The starting design was a 90-residue helical minibinder against the sporulation protein YabP from Eubacteriales.

Target sequence: MSEKEERIHKVIMEDRKLLRITGVRKVSSFDTKEIVLDTVKGGLVIKGQDLGVQNLNLENSELEIEGQVDILSYLTGRSKESSGRGVWERVFK

Starting design: PSEFLDRFSPEDREILRAILPEIRSIFEDYVRGRDERERRRIMRERYQDVVERSGSPAAASVLLQVLMKLRRLSDEEGEAFLDALERALQ

This is the structural model for those sequences.
Amino acid sequence: MSEKEERIHKVIMEDRKLLRITGVRKVSSFDTKEIVLDTVKGGLVIKGQDLGVQNLNLENSELEIEGQVDILSYLTGRSKESSGRGVWERVFK
Amino acid sequence: PSEFLDRFSPEDREILRAILPEIRSIFEDYVRGRDERERRRIMRERYQDVVERSGSPAAASVLLQVLMKLRRLSDEEGEAFLDALERALQ
């Protein structure tokens, strides 16, 4: 269990201004209005305004996003590559 | 930029010093982008390239935080920010 133990995926939001996310594998893309994450439970799109990254803690697979959070949406169809090129293109056009 | 640097451990500040020339290079490409779509693409692609070449999660973390900061600033503010950061980390 310990060798394959991945962080439980949690999303904790305070005041729509601070978002703490665990189980983050990588940041697939970033912008002040949209951040796309690869998590242990799939791709996660965060949309908002004036988004920033306050902390990325590699030991804990944690990410802290600041700004105004508007939407959290999980990407469907992790059928191919973990990031999924098709999904990636739709998100960014 | 002293408040921005306060977030970083001494080890992460050393990483920042090491990658700052690359950050400057990325910023110069970014400001020459013709529109927001191109600017987002430049940031994303340059970030991913550095992450892949370095293989360092710590470098990825530091890089992301700086690039997101630059995305929040105007071109003039970003230039001033990088100038101040370079001086502070000499």
């Amino acid at each position: 269990m310990s060798e394959k133990e991945e962080r439980i995926h949690k999303v904790i939001m305070e005041d729509r201004k601070l978002l703490r996310i665990t189980g983050v594998r990588k940041v697939s893309s970033f912008d002040t209005k949209e951040i796309v994450l690869d998590t242990v439970k799939g791709g996660l799109v965060i949309k908002g305004q004036d988004l920033g990254v306050q902390n990325l803690n590699l030991e804990n697979s944690e990410l802290e996003i600041e700004g105004q959070v508007d939407i959290l949406s999980y990407l469907t169809g992790r059928s191919k590559e973990s990031s999924g090129r098709g999904v990636w293109e739709r998100v960014f056009k | 930029p002293s408040e921005f640097l306060d977030r970083f451990s001494p080890e992460d500040r050393e990483i920042l010093r090491a990658i700052l020339p690359e950050i400057r290079s990325i910023f110069e490409d970014y400001v020459r982008g013709r529109d927001e779509r191109e600017r987002r693409r430049i940031m994303r692609e340059r970030y991913q390239d550095v992450v892949e070449r370095s293989g360092s999660p710590a470098a990825a973390s530091v890089l992301l935080q700086v690039l997101m900061k630059l995305r929040r600033l105007s071109d003039e503010e970003g230039e001033a920010f990088l100038d101040a950061l370079e001086r502070a980390l000499q």

The binder laid its third and fourth helices against the target's strands. Binder Met43, Tyr47, Leu64, Leu67 and Met68 gathered around target Phe30, with Leu64 and Met68 also reaching target Val53. Nearby, binder Arg71 formed a salt bridge with target Asp31, and binder Arg72 paired with target Asp50 and Glu66. All structures and binding outcomes here were computed, and none were measured.

## Variant 1: position 72

R72V replaced the helix 4 arginine that paired with target Asp50 and Glu66 and hydrogen-bonded to the Asp50 backbone. With this edit, the binder was predicted to hold the target far less firmly. No reliable pose emerged. Valine is short and uncharged, so the loss of those polar links was the likely cause.

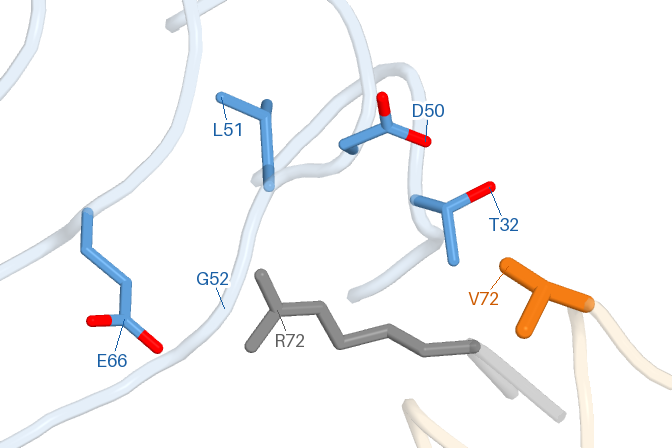
R72V near target Asp50 and Glu66, with the old side chain gray, the new one orange and target residues blue. The close-ups each come from a single predicted structure, whose polar contacts are dashed; some don't hold up in repeat predictions, and the text doesn't count them.

## Variant 2: positions 68 and 72

M68K/R72Y changed Arg72 together with the methionine nestled among target Phe30, Asp31, Ile35, Leu51, Gly52 and Val53. Predicted binding declined sharply, and the binder could not be placed with confidence. Lysine may have brought charge into a largely nonpolar site, while tyrosine could not replace the salt bridges.

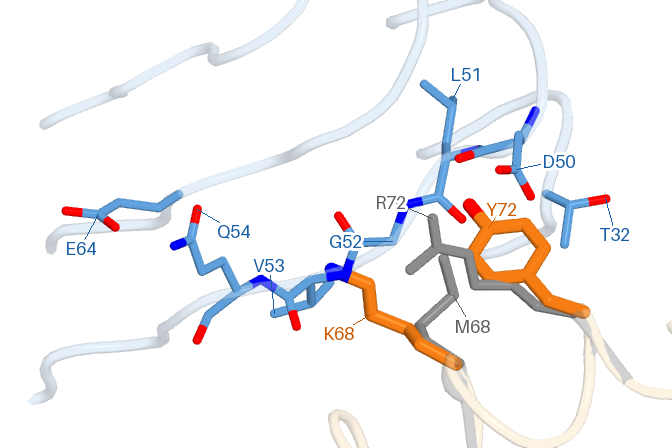
M68K/R72Y laid onto the earlier design's pose, near target Asp50, Leu51 and Val53.

## Variant 3: positions 40, 44 and 67

R40K/R44N/L67F edited residues that rested against target Asp31, Ser29 and Phe30, respectively. The combination strengthened predicted binding and became the working design. Lys40 kept its Asp31 contact and added a salt bridge to target Glu34. Asn44 touched Ser29 and Phe30 and hydrogen-bonded to the Phe30 backbone, while Phe67 stayed on Phe30. The new polar links plausibly helped, though no edit was tested alone.

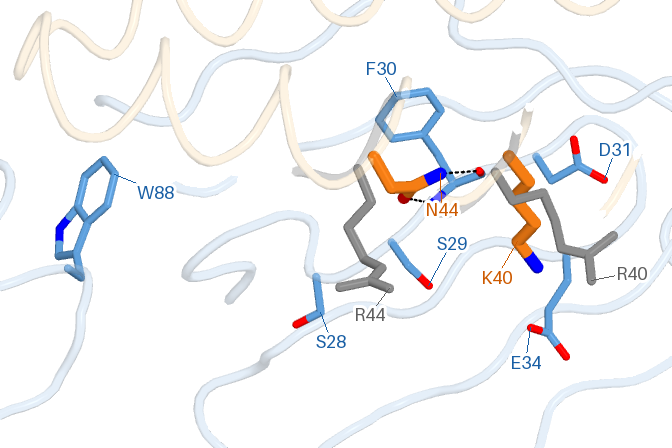
R44N and R40K beside target Ser29, Phe30, Asp31 and Glu34.

## Variant 4: positions 40 and 72

K40R/R72N altered the lysine paired with target Glu34 and the arginine paired with target Asp50 and Glu66. When it was modeled, the complex was destabilized. Arg40 touched only Asp31, and Asn72 merely grazed target Thr32, Asp50 and Leu51. The lost salt bridges probably outweighed the contacts gained by binder Arg7 with target Glu66 and binder Pro57 with target Leu58.

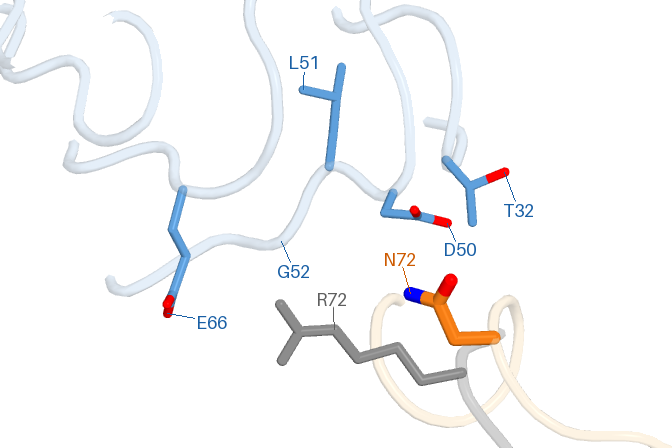
R72N beside target Thr32, Asp50 and Glu66.

## Variant 5: positions 64 and 72

L64Y/R72H changed Arg72 along with the leucine lying against target Val27, Phe30, Val53 and Leu56. Against the working design, predicted binding was much weaker, with no dependable pose. Tyrosine may have crowded this nonpolar patch, but losing the arginine could have been enough by itself.

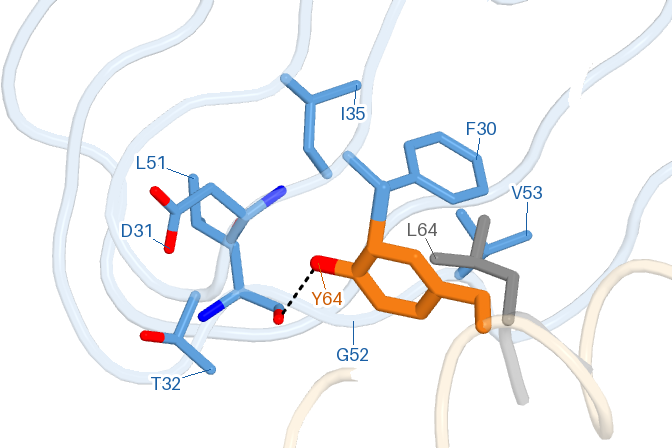
L64Y with target Phe30, Ile35 and Val53.

## Variant 6: positions 64, 67 and 71

L64H/F67H/R71M replaced two residues touching target Phe30 and the arginine paired with target Asp31. With these edits, the modeled binder held the target far less firmly. Its position was unresolved. Polar histidine rings probably made poor partners for the hydrophobic surface around Phe30, although the part played by R71M could not be separated.

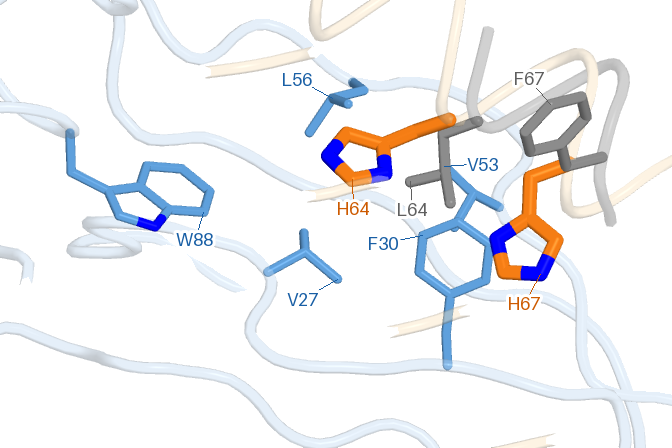
L64H and F67H near target Val27, Phe30, Val53 and Leu56.

## Variant 7: positions 7, 65 and 72

R7D/Q65E/R72N changed Arg72 and two residues at the fringe: Arg7 brushed target Gln54, and Gln65 brushed target Val53, Gln54 and Leu56. Predicted binding fell steeply, and no trustworthy pose was found. Besides removing the Arg72 salt bridges, the edits made the binder more negative, which may have suited this acidic part of the target poorly.

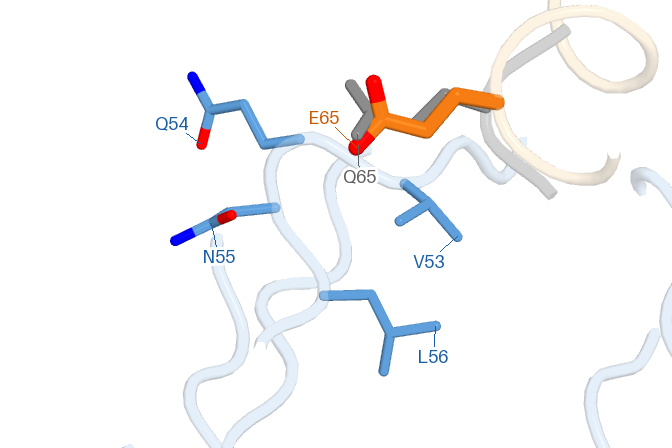
Q65E laid onto the earlier design's pose, beside target Val53, Gln54, Asn55 and Leu56.

## Variant 8: positions 40, 60 and 71

K40R/A60G/R71W replaced the partners of target Glu34 and Asp31, plus an alanine just touching target Leu56 and Leu58. The effect was to weaken predicted binding greatly. Arg40 paired with Asp31 instead of Glu34, Gly60 skimmed Leu56, and Trp71 lay against target Phe30, Asp31 and Thr32. Binder Gln65 also settled against target Val53. These contacts did not explain so large a drop, though glycine may have loosened helix 4.

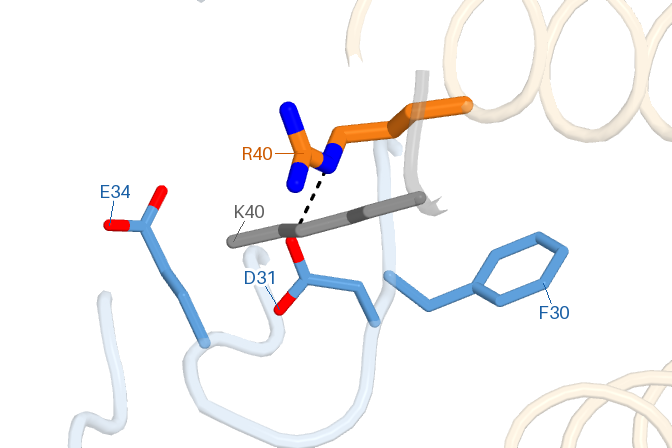
K40R near target Phe30, Asp31 and Glu34.

## Variant 9: positions 12, 48 and 65

In D12Q/Q48H/Q65M, the old Asp12 had no lasting target contact, Gln48 hydrogen-bonded to the backbone of target Val27 and Ser28, and Gln65 brushed target Val53, Gln54 and Leu56. The modeled complex was stabilized, and these edits were carried forward.

Gln12 lightly touched Leu56, His48 rested on Ser28 and kept that backbone bond, and Met65 packed against Val53, Asn55 and Leu56. Binder Pro57 met target Leu58, and binder Ser61 moved its backbone bond from Leu56 to Leu58. Fuller nonpolar coverage by methionine was one plausible contributor.

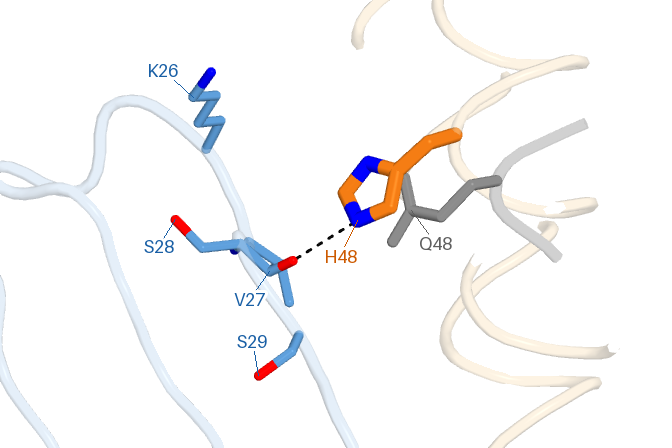
Q48H beside target Val27, Ser28 and Ser29.

## Variant 10: positions 44, 57 and 58

N44M/P57Y/A58N replaced the asparagine bonded to the target Phe30 backbone, a proline against target Leu58 and Glu59, and an alanine grazing Glu59. Compared with the working design, predicted binding was far weaker. Tyr57 and Asn58 kept their predecessors' contacts. Met44 still touched target Ser29 and Phe30 but lost the hydrogen bond, which may account for part of the decline.

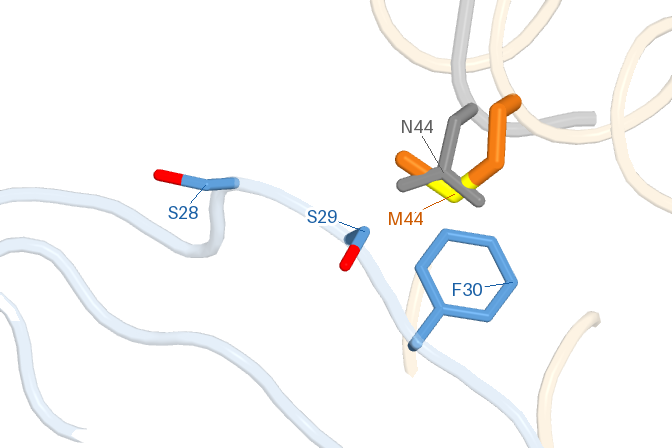
N44M beside target Ser28, Ser29 and Phe30.

## Variant 11: positions 65 and 68

M65Y/M68Y replaced the methionines covering target Val53, Asn55 and Leu56 and the site between target Phe30 and Val53. With both tyrosines, the binder was predicted to grip much less firmly.

Tyr65 lost Asn55, while Tyr68 kept the old contacts and added target Thr32 and a bond to the Asp31 backbone. Binder Arg7 and Asn44 gained hydrogen bonds, but Asn44 no longer packed against target Ser29, nor Leu64 against target Leu56. The rigid rings may have fitted less snugly than flexible methionines.

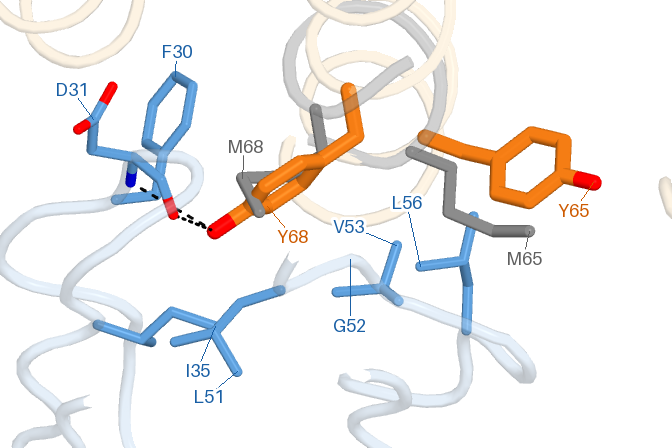
M68Y and M65Y against target Phe30, Asp31, Val53 and Leu56.

## Variant 12: positions 44, 57 and 64

N44I/P57L/L64H changed the residues contacting the target's Phe30 backbone, its Leu58 and Glu59 loop, and its nonpolar patch around Val27 and Leu56. Predicted binding declined heavily, leaving no credible pose. Isoleucine could not make asparagine's side-chain hydrogen bond, and histidine again brought polarity to the patch. Either could have mattered.

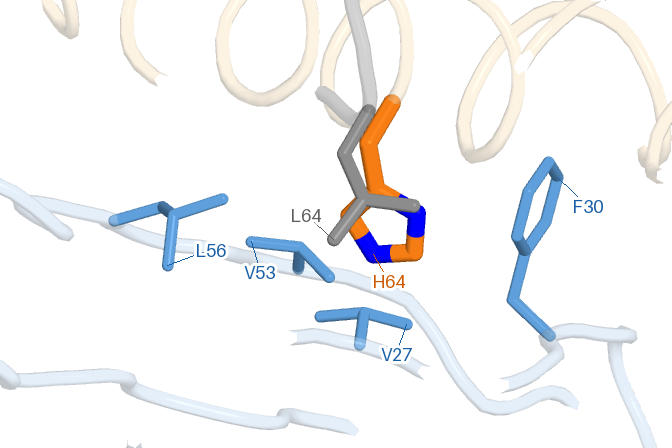
L64H laid onto the earlier design's pose, among target Val27, Phe30, Val53 and Leu56.

## Variant 13: positions 57 and 71

P57D/R71M replaced the proline against target Leu58 and Glu59 and the arginine paired with target Asp31. The pair strengthened predicted binding and entered the working design. Asp57 kept the loop contacts, and Met71 gave up the salt bridge to lie against Phe30 and Asp31. Binder Lys40 renewed its pairing with target Glu34, and Arg72 picked up target Gly52. Extra cover for Phe30 may have helped, as may an aspartate near the start of helix 4, where negative charge often stabilizes a helix.

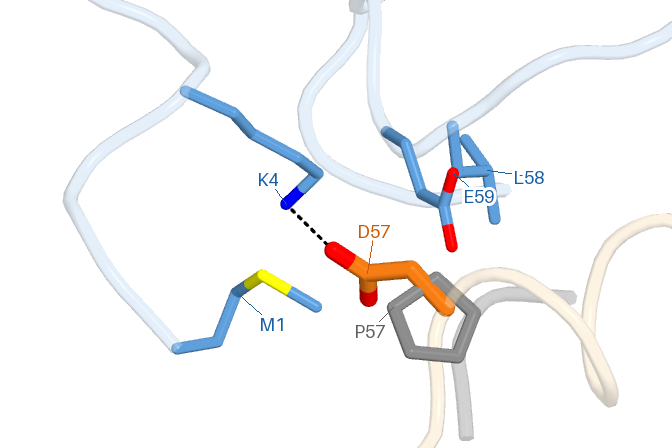
P57D near target Lys4, Leu58 and Glu59.

## Variant 14: positions 29, 36 and 69

D29E/E36A/K69R touched one interface residue, Glu36, which paired with target Lys33. Binder Asp29 and Lys69 had no persistent target contact. When modeled, the complex was essentially unaffected, and the edits were not kept. None of the new residues engaged the target steadily, suggesting that the Lys33 salt bridge contributed little.

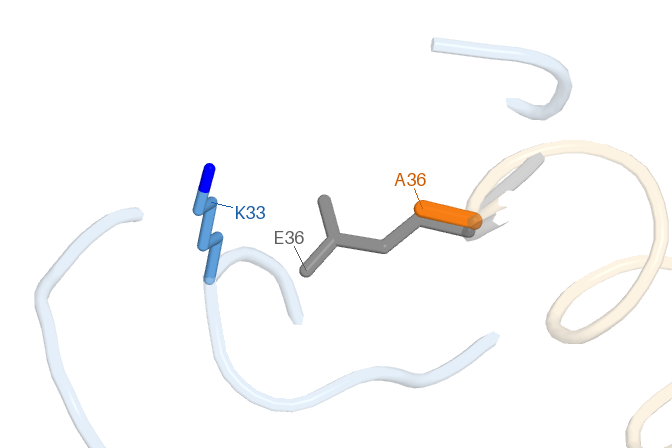
E36A near target Lys33.

## Variant 15: positions 7, 43 and 57

In R7L/M43E/D57N, the old Arg7 skimmed target Val53 and Gln54, Met43 lay on target Phe30, and Asp57 touched target Leu58 and Glu59. Predicted binding was much weaker than the working design's. Leu7 grazed only Gln54, Asn57 kept only Leu58, and Glu43 remained against Phe30. Binder Ser61 lost its Leu58 bond, and Arg72 its Gly52 contact. Placing a carboxylate against the Phe30 ring was a likely cost, though not isolated.

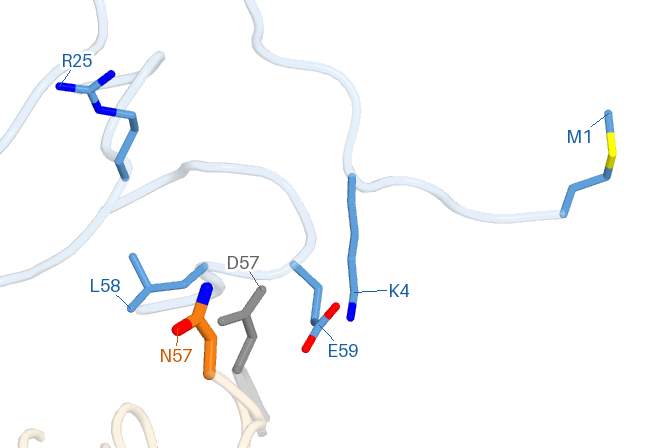
D57N near target Lys4, Arg25, Leu58 and Glu59.

## Variant 16: position 64

L64V shortened the side chain lying against target Val27, Phe30, Val53 and Leu56. With this edit, the binder was predicted to hold the target more firmly, and it became the working design. Val64 kept all but Val53, and binder Asp57 lost target Glu59. Meanwhile binder Gln12 and Tyr47 gained hydrogen bonds to the backbone of target Leu56 and Val27, respectively. The smaller, still nonpolar side chain may have let the binder settle closer.

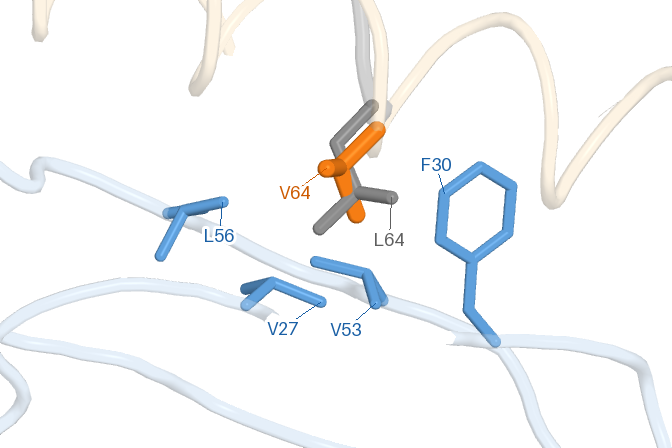
L64V among target Val27, Phe30, Val53 and Leu56.

## Variant 17: positions 60 and 72

A60L/R72D changed the alanine skimming target Leu56 and Leu58 and the arginine engaging target Asp50, Leu51, Gly52 and Glu66. Predicted binding dropped sharply. Leu60 made no firmer contact than alanine, Asp72 sat close to Asp50, and binder Asn44 stopped packing against target Phe30. Trading salt bridges for charge repulsion was probably the main penalty.

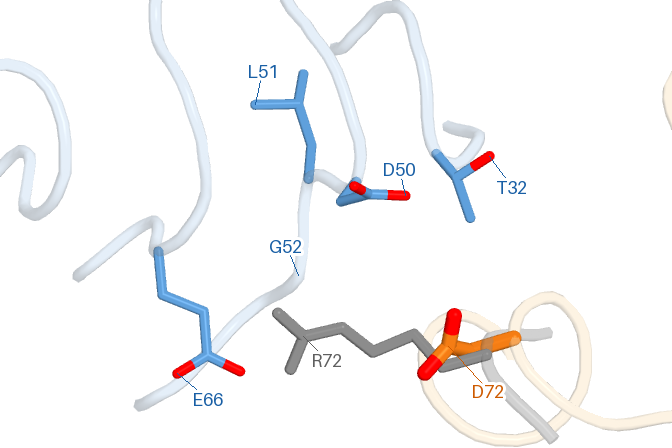
R72D beside target Asp50, Gly52 and Glu66.

## Variant 18: positions 36 and 67

E36N/F67A replaced the partner of target Lys33 and a ring resting on target Phe30. The edits left predicted binding about as it was and were not adopted. Asn36 had no stable target contact, Ala67 still touched Phe30, and binder Tyr47 gained packing against target Val27. Neither the salt bridge nor a large side chain at 67 appeared essential.

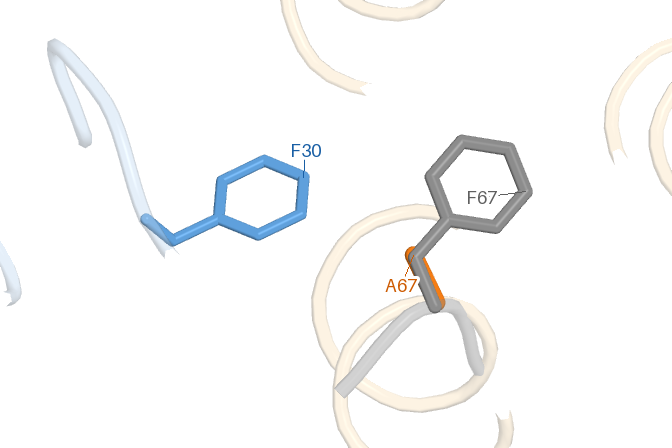
F67A beside target Phe30.

## Variant 19: positions 65 and 72

M65T/R72I replaced the methionine against target Asn55 and Leu56 and the arginine paired with target Asp50 and Glu66. The modeled complex was destabilized. Thr65 touched Val53 instead, and Ile72 only brushed target Thr32, Leu51 and Gly52. Binder Arg7 gained a bond to the Val53 backbone and Asp57 regained target Glu59, apparently too little to offset the lost packing and salt bridges.

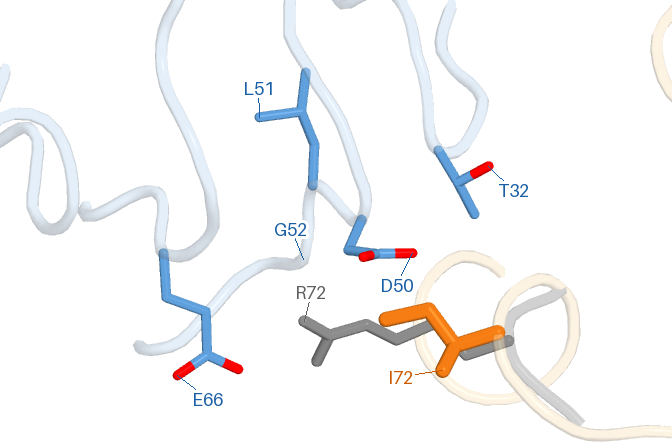
R72I near target Asp50, Leu51, Gly52 and Glu66.

## The final design

The best design was variant 16, predicted to bind far better than the start in a confidently modeled interface. It carried D12Q/R40K/R44N/Q48H/P57D/L64V/Q65M/L67F/R71M.

Final sequence: PSEFLDRFSPEQREILRAILPEIRSIFEDYVRGRDERERKRIMNERYHDVVERSGSDAAASVLVMVFMKLMRLSDEEGEAFLDALERALQ

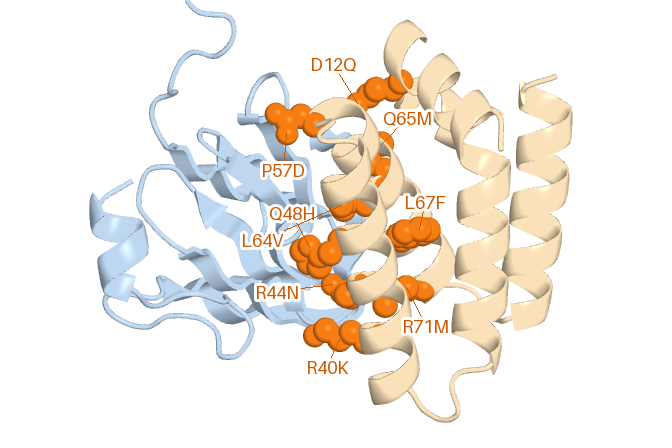
The whole final complex, with the target pale blue, the binder pale orange and side chains that differ from the start as orange spheres.

## What the target wants

The predictions favored a nonpolar cover over target Phe30 and its neighbors Val27, Val53 and Leu56, supplied by binder Met43, Tyr47, Val64, Met65, Met68 and Met71. At position 64, valine outperformed leucine in a direct comparison, while position 67 tolerated alanine alongside E36N.

They also favored arginine at binder position 72, facing target Asp50 and Glu66. Every variant that replaced it fared worse, including the single edit to valine. The best design further used Lys40 against target Asp31 and Glu34, Asp57 beside target Leu58, and hydrogen bonds from Gln12, Asn44, Tyr47, His48 and Ser61 to the target backbone. The salt bridge from binder Glu36 appeared dispensable.

The models argued against charge at binder positions 43 and 68, histidine at 64, tyrosine at 64, 65 and 68, a nonpolar residue at 44, and an acid facing target Asp50. These cautions came from combined edits, so each is less certain than the preferences for Arg72 and Val64.